# Fitting a nanobody to a SnoaL-like protein

A glutamate on a loop of the target, a SnoaL-like domain-containing protein from Rhizorhabdus, was the most distinctive residue of this site. The starting nanobody, 117 residues long, surrounded it with side chains and paired its charge with a lysine. All structures and binding outcomes described here were computed, not measured.

Target sequence: MSDPHNLKLVERVIGAWKTRDSQVFFELFHHDVVYDDVPLGKVMKGHDQFREFYETSIVAFPDIAMTLVAATADAKAGGAEWTLSGTFTGETELLGKPTGKRFEIRGASFLRFEDGKISYLADYWDMVALSTQLGIGG

Starting nanobody: DVQLVESGGGVVQPGGSLRLSCVASGYTVSEYTNGWYRQAPGKEREKVAHILYSGTAKYADSAKGRFTISRDESKNTVYLQMNSLRPEDTAAYYCRALGPLGIEDYWGQGTLVTVSS

In silico complex, binder last:
Amino acid sequence: MSDPHNLKLVERVIGAWKTRDSQVFFELFHHDVVYDDVPLGKVMKGHDQFREFYETSIVAFPDIAMTLVAATADAKAGGAEWTLSGTFTGETELLGKPTGKRFEIRGASFLRFEDGKISYLADYWDMVALSTQLGIGG
Amino acid sequence: DVQLVESGGGVVQPGGSLRLSCVASGYTVSEYTNGWYRQAPGKEREKVAHILYSGTAKYADSAKGRFTISRDESKNTVYLQMNSLRPEDTAAYYCRALGPLGIEDYWGQGTLVTVSS
């Protein structure tokens, strides 16, 4: 059965990426949230680790934005299909030397909910597409 | 072939200094993020410092103010200058070269540092 509150959480977390404000995420995330970026092999536990991940993403891609394509949610779990875009202009440890190139990739998220908040979020996306569009790796 | 070869380890008294070198071949040091890690017996390997392609250096709290990471592109070498050494700095020290997205991830074999009186 669809859950309107949880569906709104999905919509809001996807829309939060462009805000450049990590506090928007913390209104949506359980304090014990687990955020799993599956292609990168990075798991962020709690608000502080996610904040670091998000802030690093903004350094690399100051214009980062995630656009919702489709979403669904019930009382326990949710899913989203989205696109992610940005321009690689900032140096980071993970991405290295900025290339100035723009990317736009498709991805999906699986979510779980607890206490009216997102307790788990896993992102699935195409790392080869990202590296190719950014002109990095290999 | 990519190779990272550390040198400069040894035995030193507390308060002493050592300079570790990591000579790279098969890639150019400025094209990767380079770092120094250490592993004391019975402990997990931990980052000590890294240097970005821009030359920006970052340090673990335990290393700040005492250690300096640098590189010399003409010698394709990354250095760790260690000053004011303490017994708790005793470990095997490893250099690492990390490519974009972690796709290329290279480690040296390590060099031993022992700080004891």
């Amino acid at each position: 059965m669809s859950d309107p509150h949880n569906l709104k959480l999905v919509e809001r977390v996807i829309g939060a990426w462009k805000t450049r404000d990590s506090q928007v995420f913390f209104e949506l995330f359980h304090h014990d949230v687990v955020y799993d970026d599956v292609p990168l092999g990075k798991v962020m536990k709690g608000h502080d680790q996610f904040r670091e991940f998000y802030e690093t993403s903004i350094v690399a891609f100051p214009d980062i934005a995630m656009t919702l394509v489709a979403a669904t949610a019930d009382a326990k779990a949710g899913g989203a299909e989205w696109t992610l875009s940005g321009t690689f202009t900032g140096e980071t440890e993970l991405l290295g030397k900025p290339t100035g190139k723009r990317f736009e990739i498709r991805g999906a998220s699986f979510l779980r909910f607890e206490d009216g908040k997102i307790s788990y979020l896993a992102d699935y996306w195409d790392m080869v597409a990202l590296s190719t569009q950014l002109g990095i790796g290999g | 072939d990519v190779q990272l070869v550390e040198s400069g380890g040894g035995v030193v008294q507390p308060g002493g200094s050592l300079r570790l070198s990591c000579v790279a071949s098969g890639y150019t040091v400025s094209e990767y993020t380079n770092g120094w890690y250490r592993q004391a017996p019975g402990k997990e390997r931990e980052k000590v410092a890294h240097i970005l392609y821009s030359g920006t250096a970052k340090y673990a709290d335990s290393a700040k103010g005492r250690f300096t990471i640098s590189r010399d592109e003409s010698k394709n070498t990354v250095y760790l200058q260690m000053n004011s050494l303490r017994p708790e700095d005793t470990a095997a020290y490893y250099c690492r070269a990390l490519g974009p997205l972690g796709i290329e991830d290279y480690w040296g074999q390590g060099t031993l540092v022992t700080v004891s009186s």

Numbering runs sequentially along each chain, not by an antibody scheme. That glutamate, the target's Glu93, formed a salt bridge with the binder's framework Lys47 and lay against Thr33 in CDR1 and His50 and Leu52 in CDR2. The binder's Tyr53 and Ser54, also in CDR2, hydrogen-bonded to target Glu91. In CDR3, Leu101 made a backbone-to-backbone hydrogen bond with target Leu94 and nestled among the target's Leu95, Met127, Ser131 and Ile136.

A script chose the substitutions, all in the binder. Each variant was built on, and compared with, the best design so far, called the reference.

1. Y53W, S54R, L98W and L101N changed CDR2 and CDR3 together. Tyr53 and Ser54 had held target Glu91, Leu98 had grazed Glu93, and Leu101 had occupied the largely nonpolar patch around Met127. In the model, the substitutions appeared to leave the nanobody far worse at binding. It could not be placed reliably on the target. Polar asparagine may have suited that patch poorly, though its effect was not isolated.

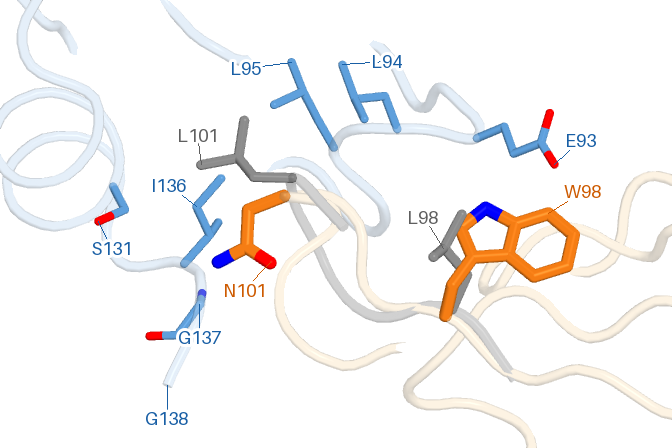
L101N and L98W are laid onto the earlier pose near target Glu93, Leu95 and Ile136, with old side chains gray, new ones orange and target residues blue. The close-ups each come from a single predicted structure, whose polar contacts are dashed; the discussion ignores those that don't recur across predictions.

2. K58H replaced a CDR2 lysine with no lasting target contact, and I103Y a CDR3 isoleucine that only brushed target Gly137. With these made, predicted affinity climbed, and the variant became the reference. Tyr103 lay against the target's Met127, Ser131 and Gly137, while His58 stayed out of the interface. The broad aromatic ring was the likelier contributor, but neither substitution was tested alone.

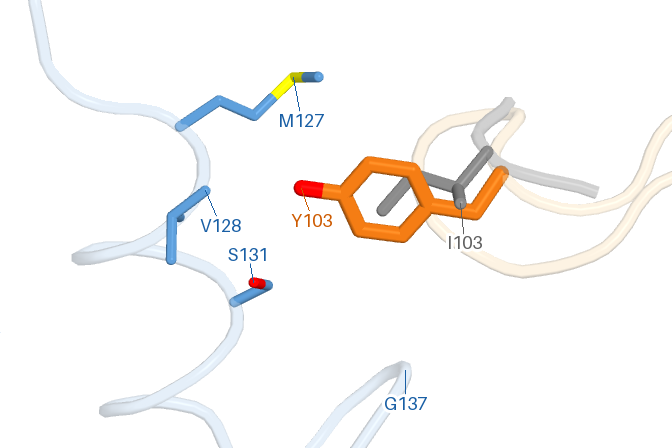
I103Y is shown beside target Met127, Ser131 and Gly137.

3. L52W, Y53K, L98D and G102E came next. Leu52 and Tyr53 had rested on target Glu91, Leu52 and Leu98 on Glu93, and Gly102 had skimmed Leu94. Introducing the set sharply lowered predicted affinity. No dependable binding geometry emerged. An aspartate so near the target's negatively charged Glu93 was one plausible liability.

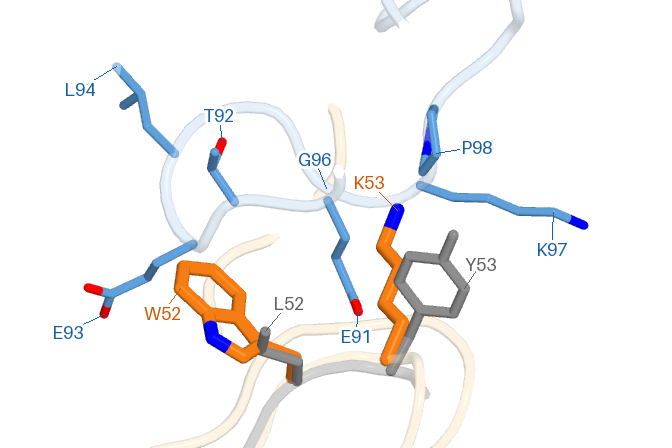
L52W and Y53K are laid onto the earlier pose near target Glu91, Glu93 and Lys97.

4. T33K, S54E, L98Y and L101F altered two neighbors of target Glu93, the serine bonded to Glu91, and the leucine in the nonpolar patch. This variant was predicted to be a much weaker binder than the reference. Its contacts were uncertain, but glutamate at position 54 would have put a like charge beside Glu91 in place of a hydrogen-bond donor.

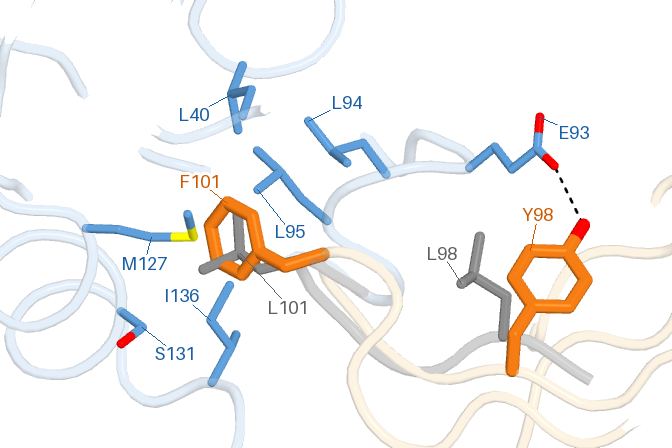
L101F and L98Y appear with target Glu93, Leu95, Met127 and Ile136.

5. T33V, L52K, S54N and L98M all faced the target's acidic loop, where Thr33, Leu52 and Leu98 had flanked Glu93 and Ser54 had bonded to Glu91. The modelled nanobody came out far worse at binding, with no trustworthy placement. Adding a positive charge near the glutamates was not enough in this combination, perhaps because close fit mattered too.

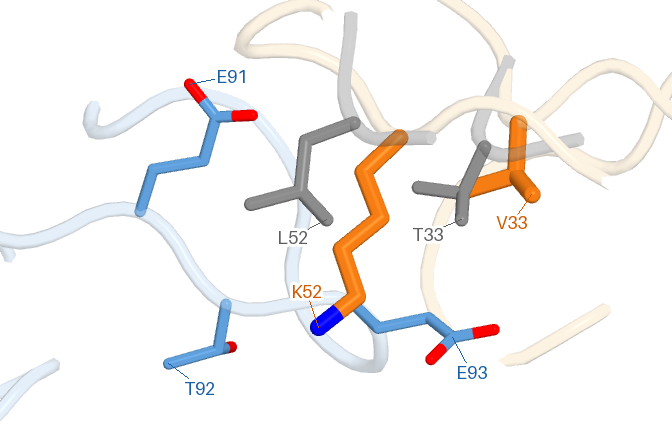
L52K and T33V are shown with target Glu91, Thr92 and Glu93.

6. L52N, Y53L, S54D and G102L rewrote the CDR2 stretch lying along target Glu91, plus the glycine near Leu94. Computed affinity fell steeply, and the model found no convincing complex. Aspartate, like the glutamate tried at position 54, could have repelled Glu91 while removing the serine hydroxyl.

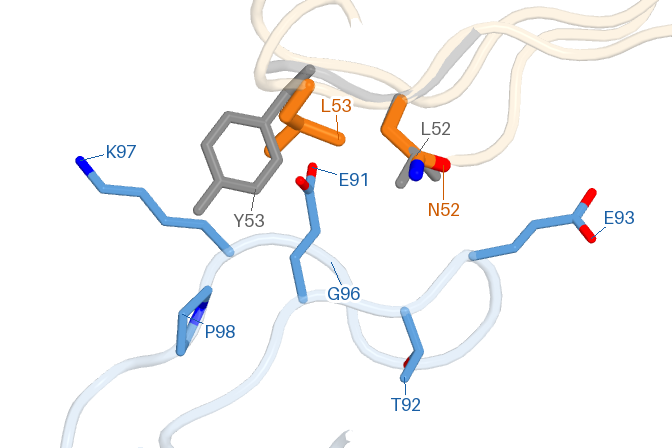
Y53L and L52N are laid onto the earlier pose beside target Glu91, Glu93 and Gly96.

7. Y53G, L98I, P100D and G102I were combined. On the target, Tyr53 had covered Glu91, Gly96 and Lys97, Leu98 had met Glu93, Pro100 had leaned on Ile136, and Gly102 had grazed Leu94. The substitutions greatly lowered expected affinity and left the binding geometry unresolved. Gaining a glycine in CDR2 and losing a proline in CDR3 may have loosened both loops.

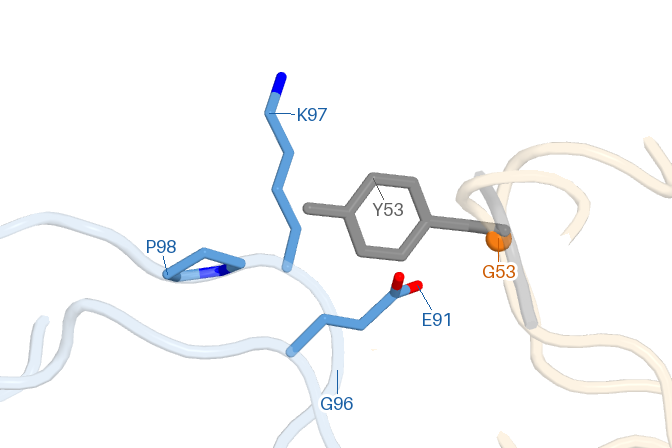
Y53G is laid onto the earlier pose near target Glu91, Gly96 and Lys97.

8. Y53Q replaced the CDR2 tyrosine that had lain against target Glu91, Gly96 and Lys97. The variant was a stronger predicted binder than the reference and took its place. Gln53 kept the backbone hydrogen bond to Glu91 and the contact with Gly96 and Lys97, and added a hydrogen bond to the Lys97 backbone. That bond probably explained the gain, since a flexible amide can reach backbone groups that a rigid ring cannot.

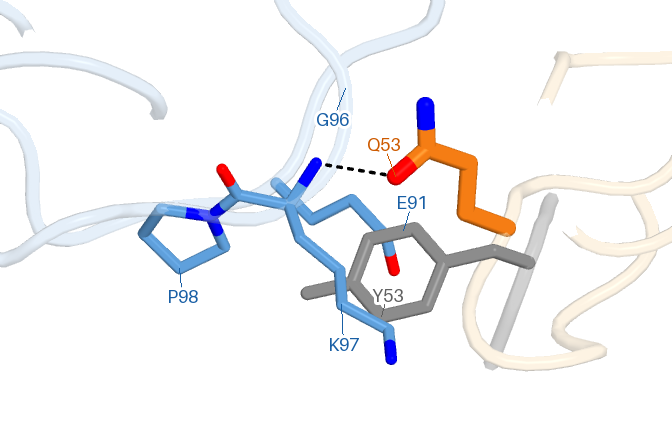
Y53Q is shown with target Glu91, Gly96, Lys97 and Pro98.

9. H50M and Y103N changed the histidine beside target Glu93 and the tyrosine on Met127 and Gly137. In the model, the pair appeared to make binding far worse. Met50 still met Glu93, but Asn103 only brushed Gly137. Elsewhere, binder Thr33 gained a hydrogen bond to the Glu93 backbone, while Leu98 lost touch with that residue. The likeliest cost was giving up the tyrosine's contacts with nothing nearby to replace them.

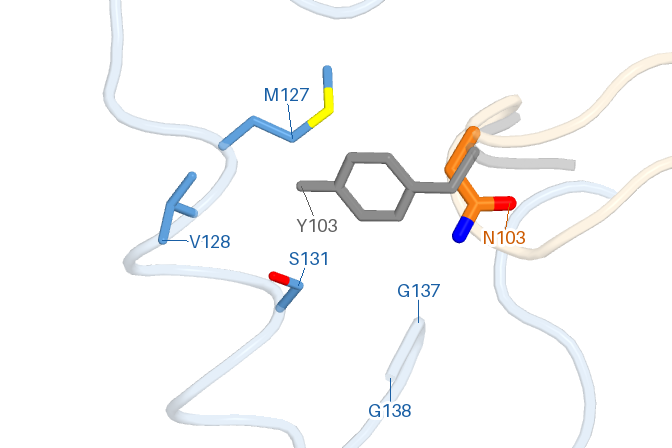
Y103N appears beside target Met127, Ser131 and Gly137.

10. T33A, L52V, S54E and L101F affected residues that had contacted the target's Glu93, Glu91 and nonpolar patch. With these in place, predicted affinity dropped a long way, and no reliable arrangement remained. Smaller side chains around Glu93 and a negative charge beside Glu91 could both have contributed.

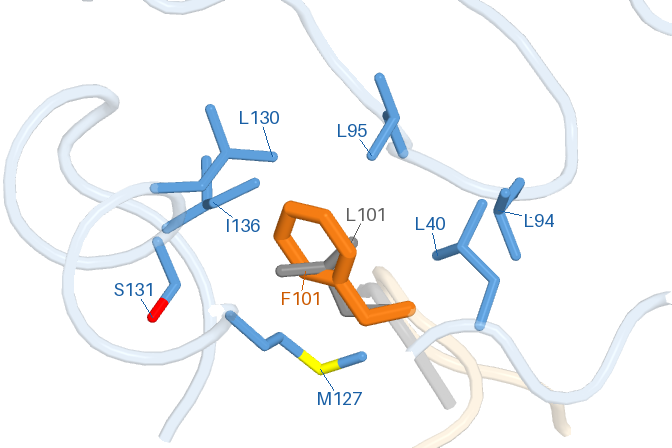
L101F is shown among target Leu40, Leu95, Met127, Leu130 and Ile136.

11. Q53L, L98K, L101F and Y103I followed. Gln53 had bonded to target Lys97, Leu98 had touched Glu93, and Leu101 and Tyr103 had shared Met127. Introducing them lowered computed affinity severely. Yet Lys98 formed a salt bridge with Glu93, and Phe101 additionally reached target Leu40 and Leu130. Leu53 lost the Lys97 hydrogen bond and Ile103 made no lasting contact, losses that may have outweighed the additions.

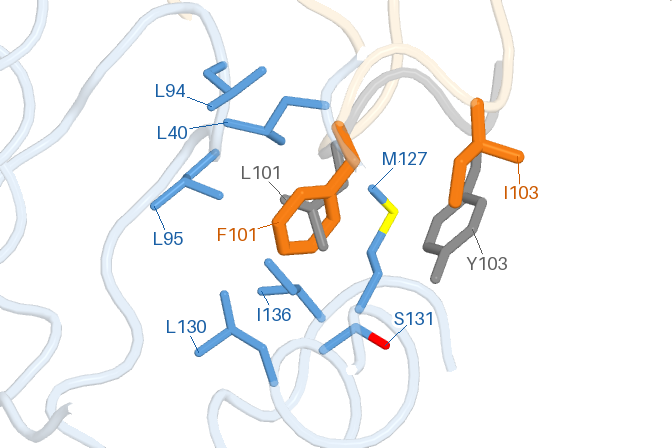
L101F and Y103I appear with target Leu40, Met127, Leu130 and Ser131.

12. L52E, S54T, L98P and P100V replaced residues facing target Glu91 and Glu93, along with the proline on Ile136 and Gly137. The variant was predicted to bind far more weakly than the reference, and its position was uncertain. Glu52 would have faced the acidic loop, and proline at position 98 may have distorted the base of CDR3.

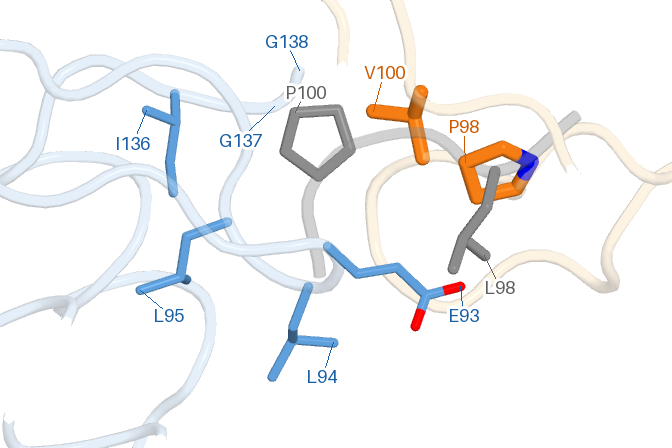
P100V and L98P are laid onto the earlier pose near target Glu93, Ile136 and Gly137.

13. T33Y, H50R, L52R and Y103H changed three side chains bordering target Glu93 and the tyrosine on Met127 and Gly137. They appeared to leave the modelled nanobody much poorer at binding, without a credible docked structure. Arginine complements glutamate in charge, but so many large side chains together may have crowded the loop.

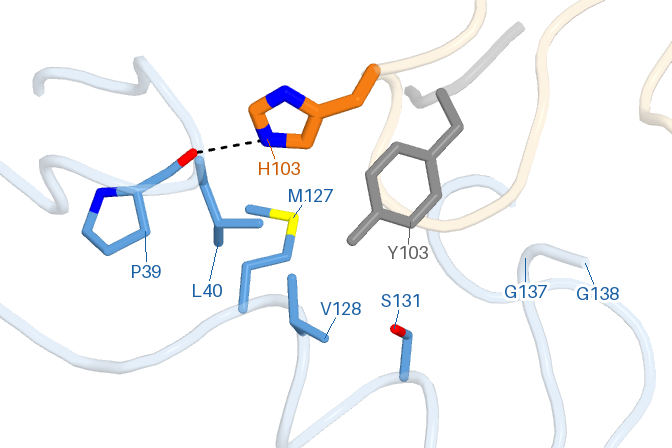
Y103H is shown near target Leu40, Met127, Ser131 and Gly137.

14. T33N and L52H exchanged the threonine on target Glu93 and the leucine spanning Glu91 and Glu93. Expected affinity slid far below the reference, and the model could not settle on a placement. Glutamate has a nonpolar stem beneath its charged tip, which the original pair may have fitted better.

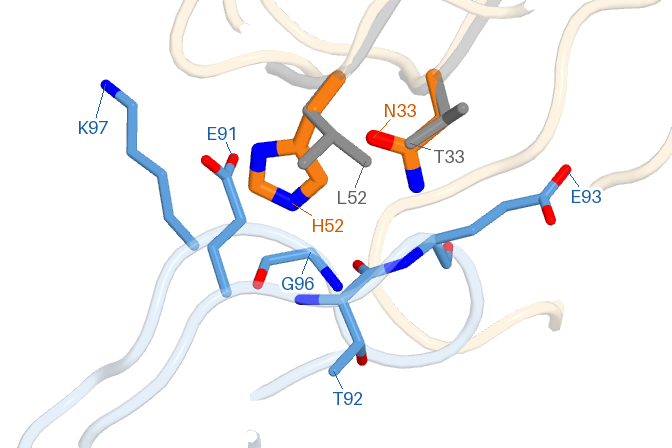
L52H and T33N are laid onto the earlier pose beside target Glu91, Thr92 and Glu93.

15. Q53R, P100N, G102E and Y103W changed residues that had respectively bonded to target Lys97, touched Ile136 and Gly137, grazed Leu94, and rested on Met127 and Gly137. Together they greatly lowered predicted affinity. The nanobody shifted, and Glu102 gained a salt bridge with target Lys42. However, Arg53 lacked the Lys97 hydrogen bond, and neither Asn100 nor Trp103 held Gly137. The new charge pair apparently could not compensate.

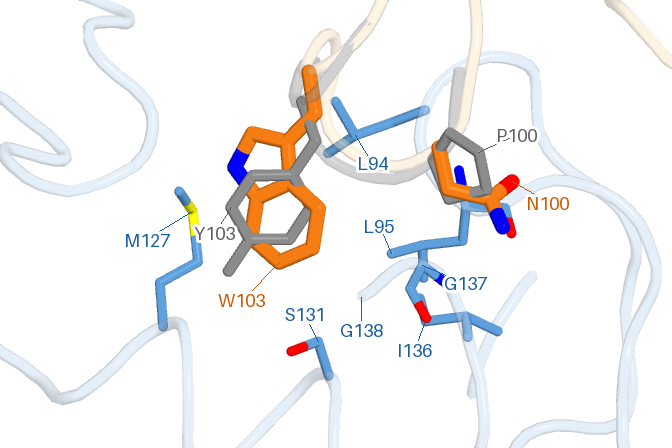
P100N and Y103W appear with target Met127, Ser131, Ile136 and Gly137.

16. H50W, L98T, G99Y and Y103L were made together. His50 and Leu98 had touched target Glu93, Gly99 had skimmed Leu94, and Tyr103 had lain on Met127 and Gly137. This variant was a stronger predicted binder and became the reference. Tyr99 lay against Gly137 and hydrogen-bonded to its backbone, while Trp50 and Leu103 made only glancing contact and Thr98 none that persisted. Tyr99 may have more than replaced Tyr103, although no variant isolated it.

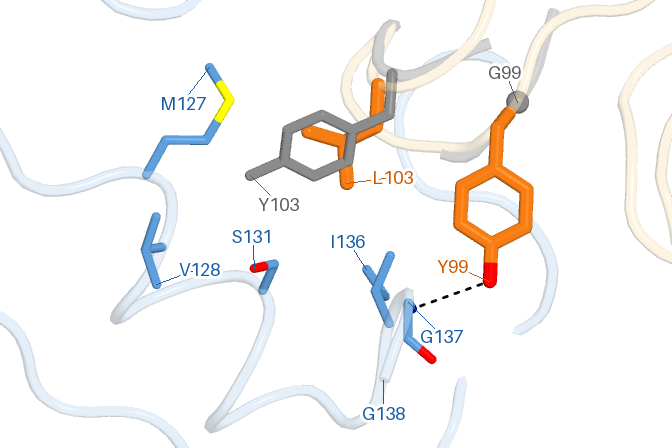
Y103L and G99Y are shown with target Met127, Ile136 and Gly137.

Variant 16 was the best overall, carrying H50W, Y53Q, K58H, L98T, G99Y and I103L relative to the start. It was predicted to bind far better than the starting nanobody, with moderate confidence in the modelled interface.

Final nanobody: DVQLVESGGGVVQPGGSLRLSCVASGYTVSEYTNGWYRQAPGKEREKVAWILQSGTAHYADSAKGRFTISRDESKNTVYLQMNSLRPEDTAAYYCRATYPLGLEDYWGQGTLVTVSS

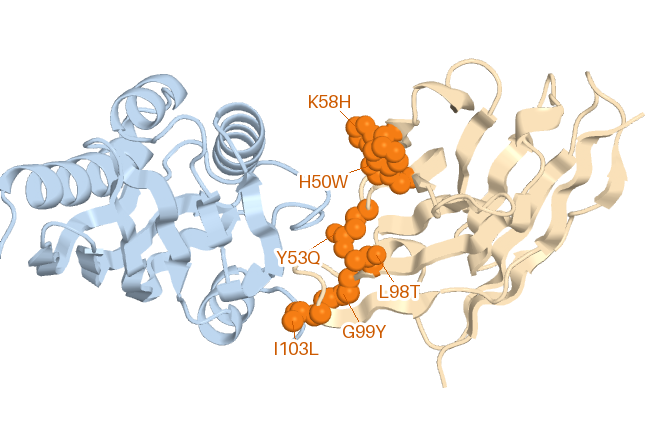
The whole final complex is shown with the target pale blue, the binder pale orange and side chains that differ from the start as orange spheres.

The predictions favored a binder that gripped both the target's acidic loop and its neighboring nonpolar patch. At the loop, that meant a positive Lys47 and compact Thr33 against target Glu93, a nonpolar Leu52 between the glutamates, and a small hydrogen-bond donor, Ser54, for Glu91. Glutamine at position 53, reaching the target's Lys97 backbone, was the only gain traced to a single substitution. At the patch, the favored binder kept nonpolar Pro100 and Leu101 against target Leu95 and Ile136, and offered Gly137 a tyrosine, first from position 103 and finally from 99.

The predictions argued against acidic side chains facing the glutamates, and against trading established contacts for a new salt bridge. Every variant that replaced binder Thr33, Leu52, Ser54, Pro100, Leu101 or Gly102 fared far worse. Those substitutions always came with others, so individual blame remained uncertain, but the predictions favored leaving these positions alone.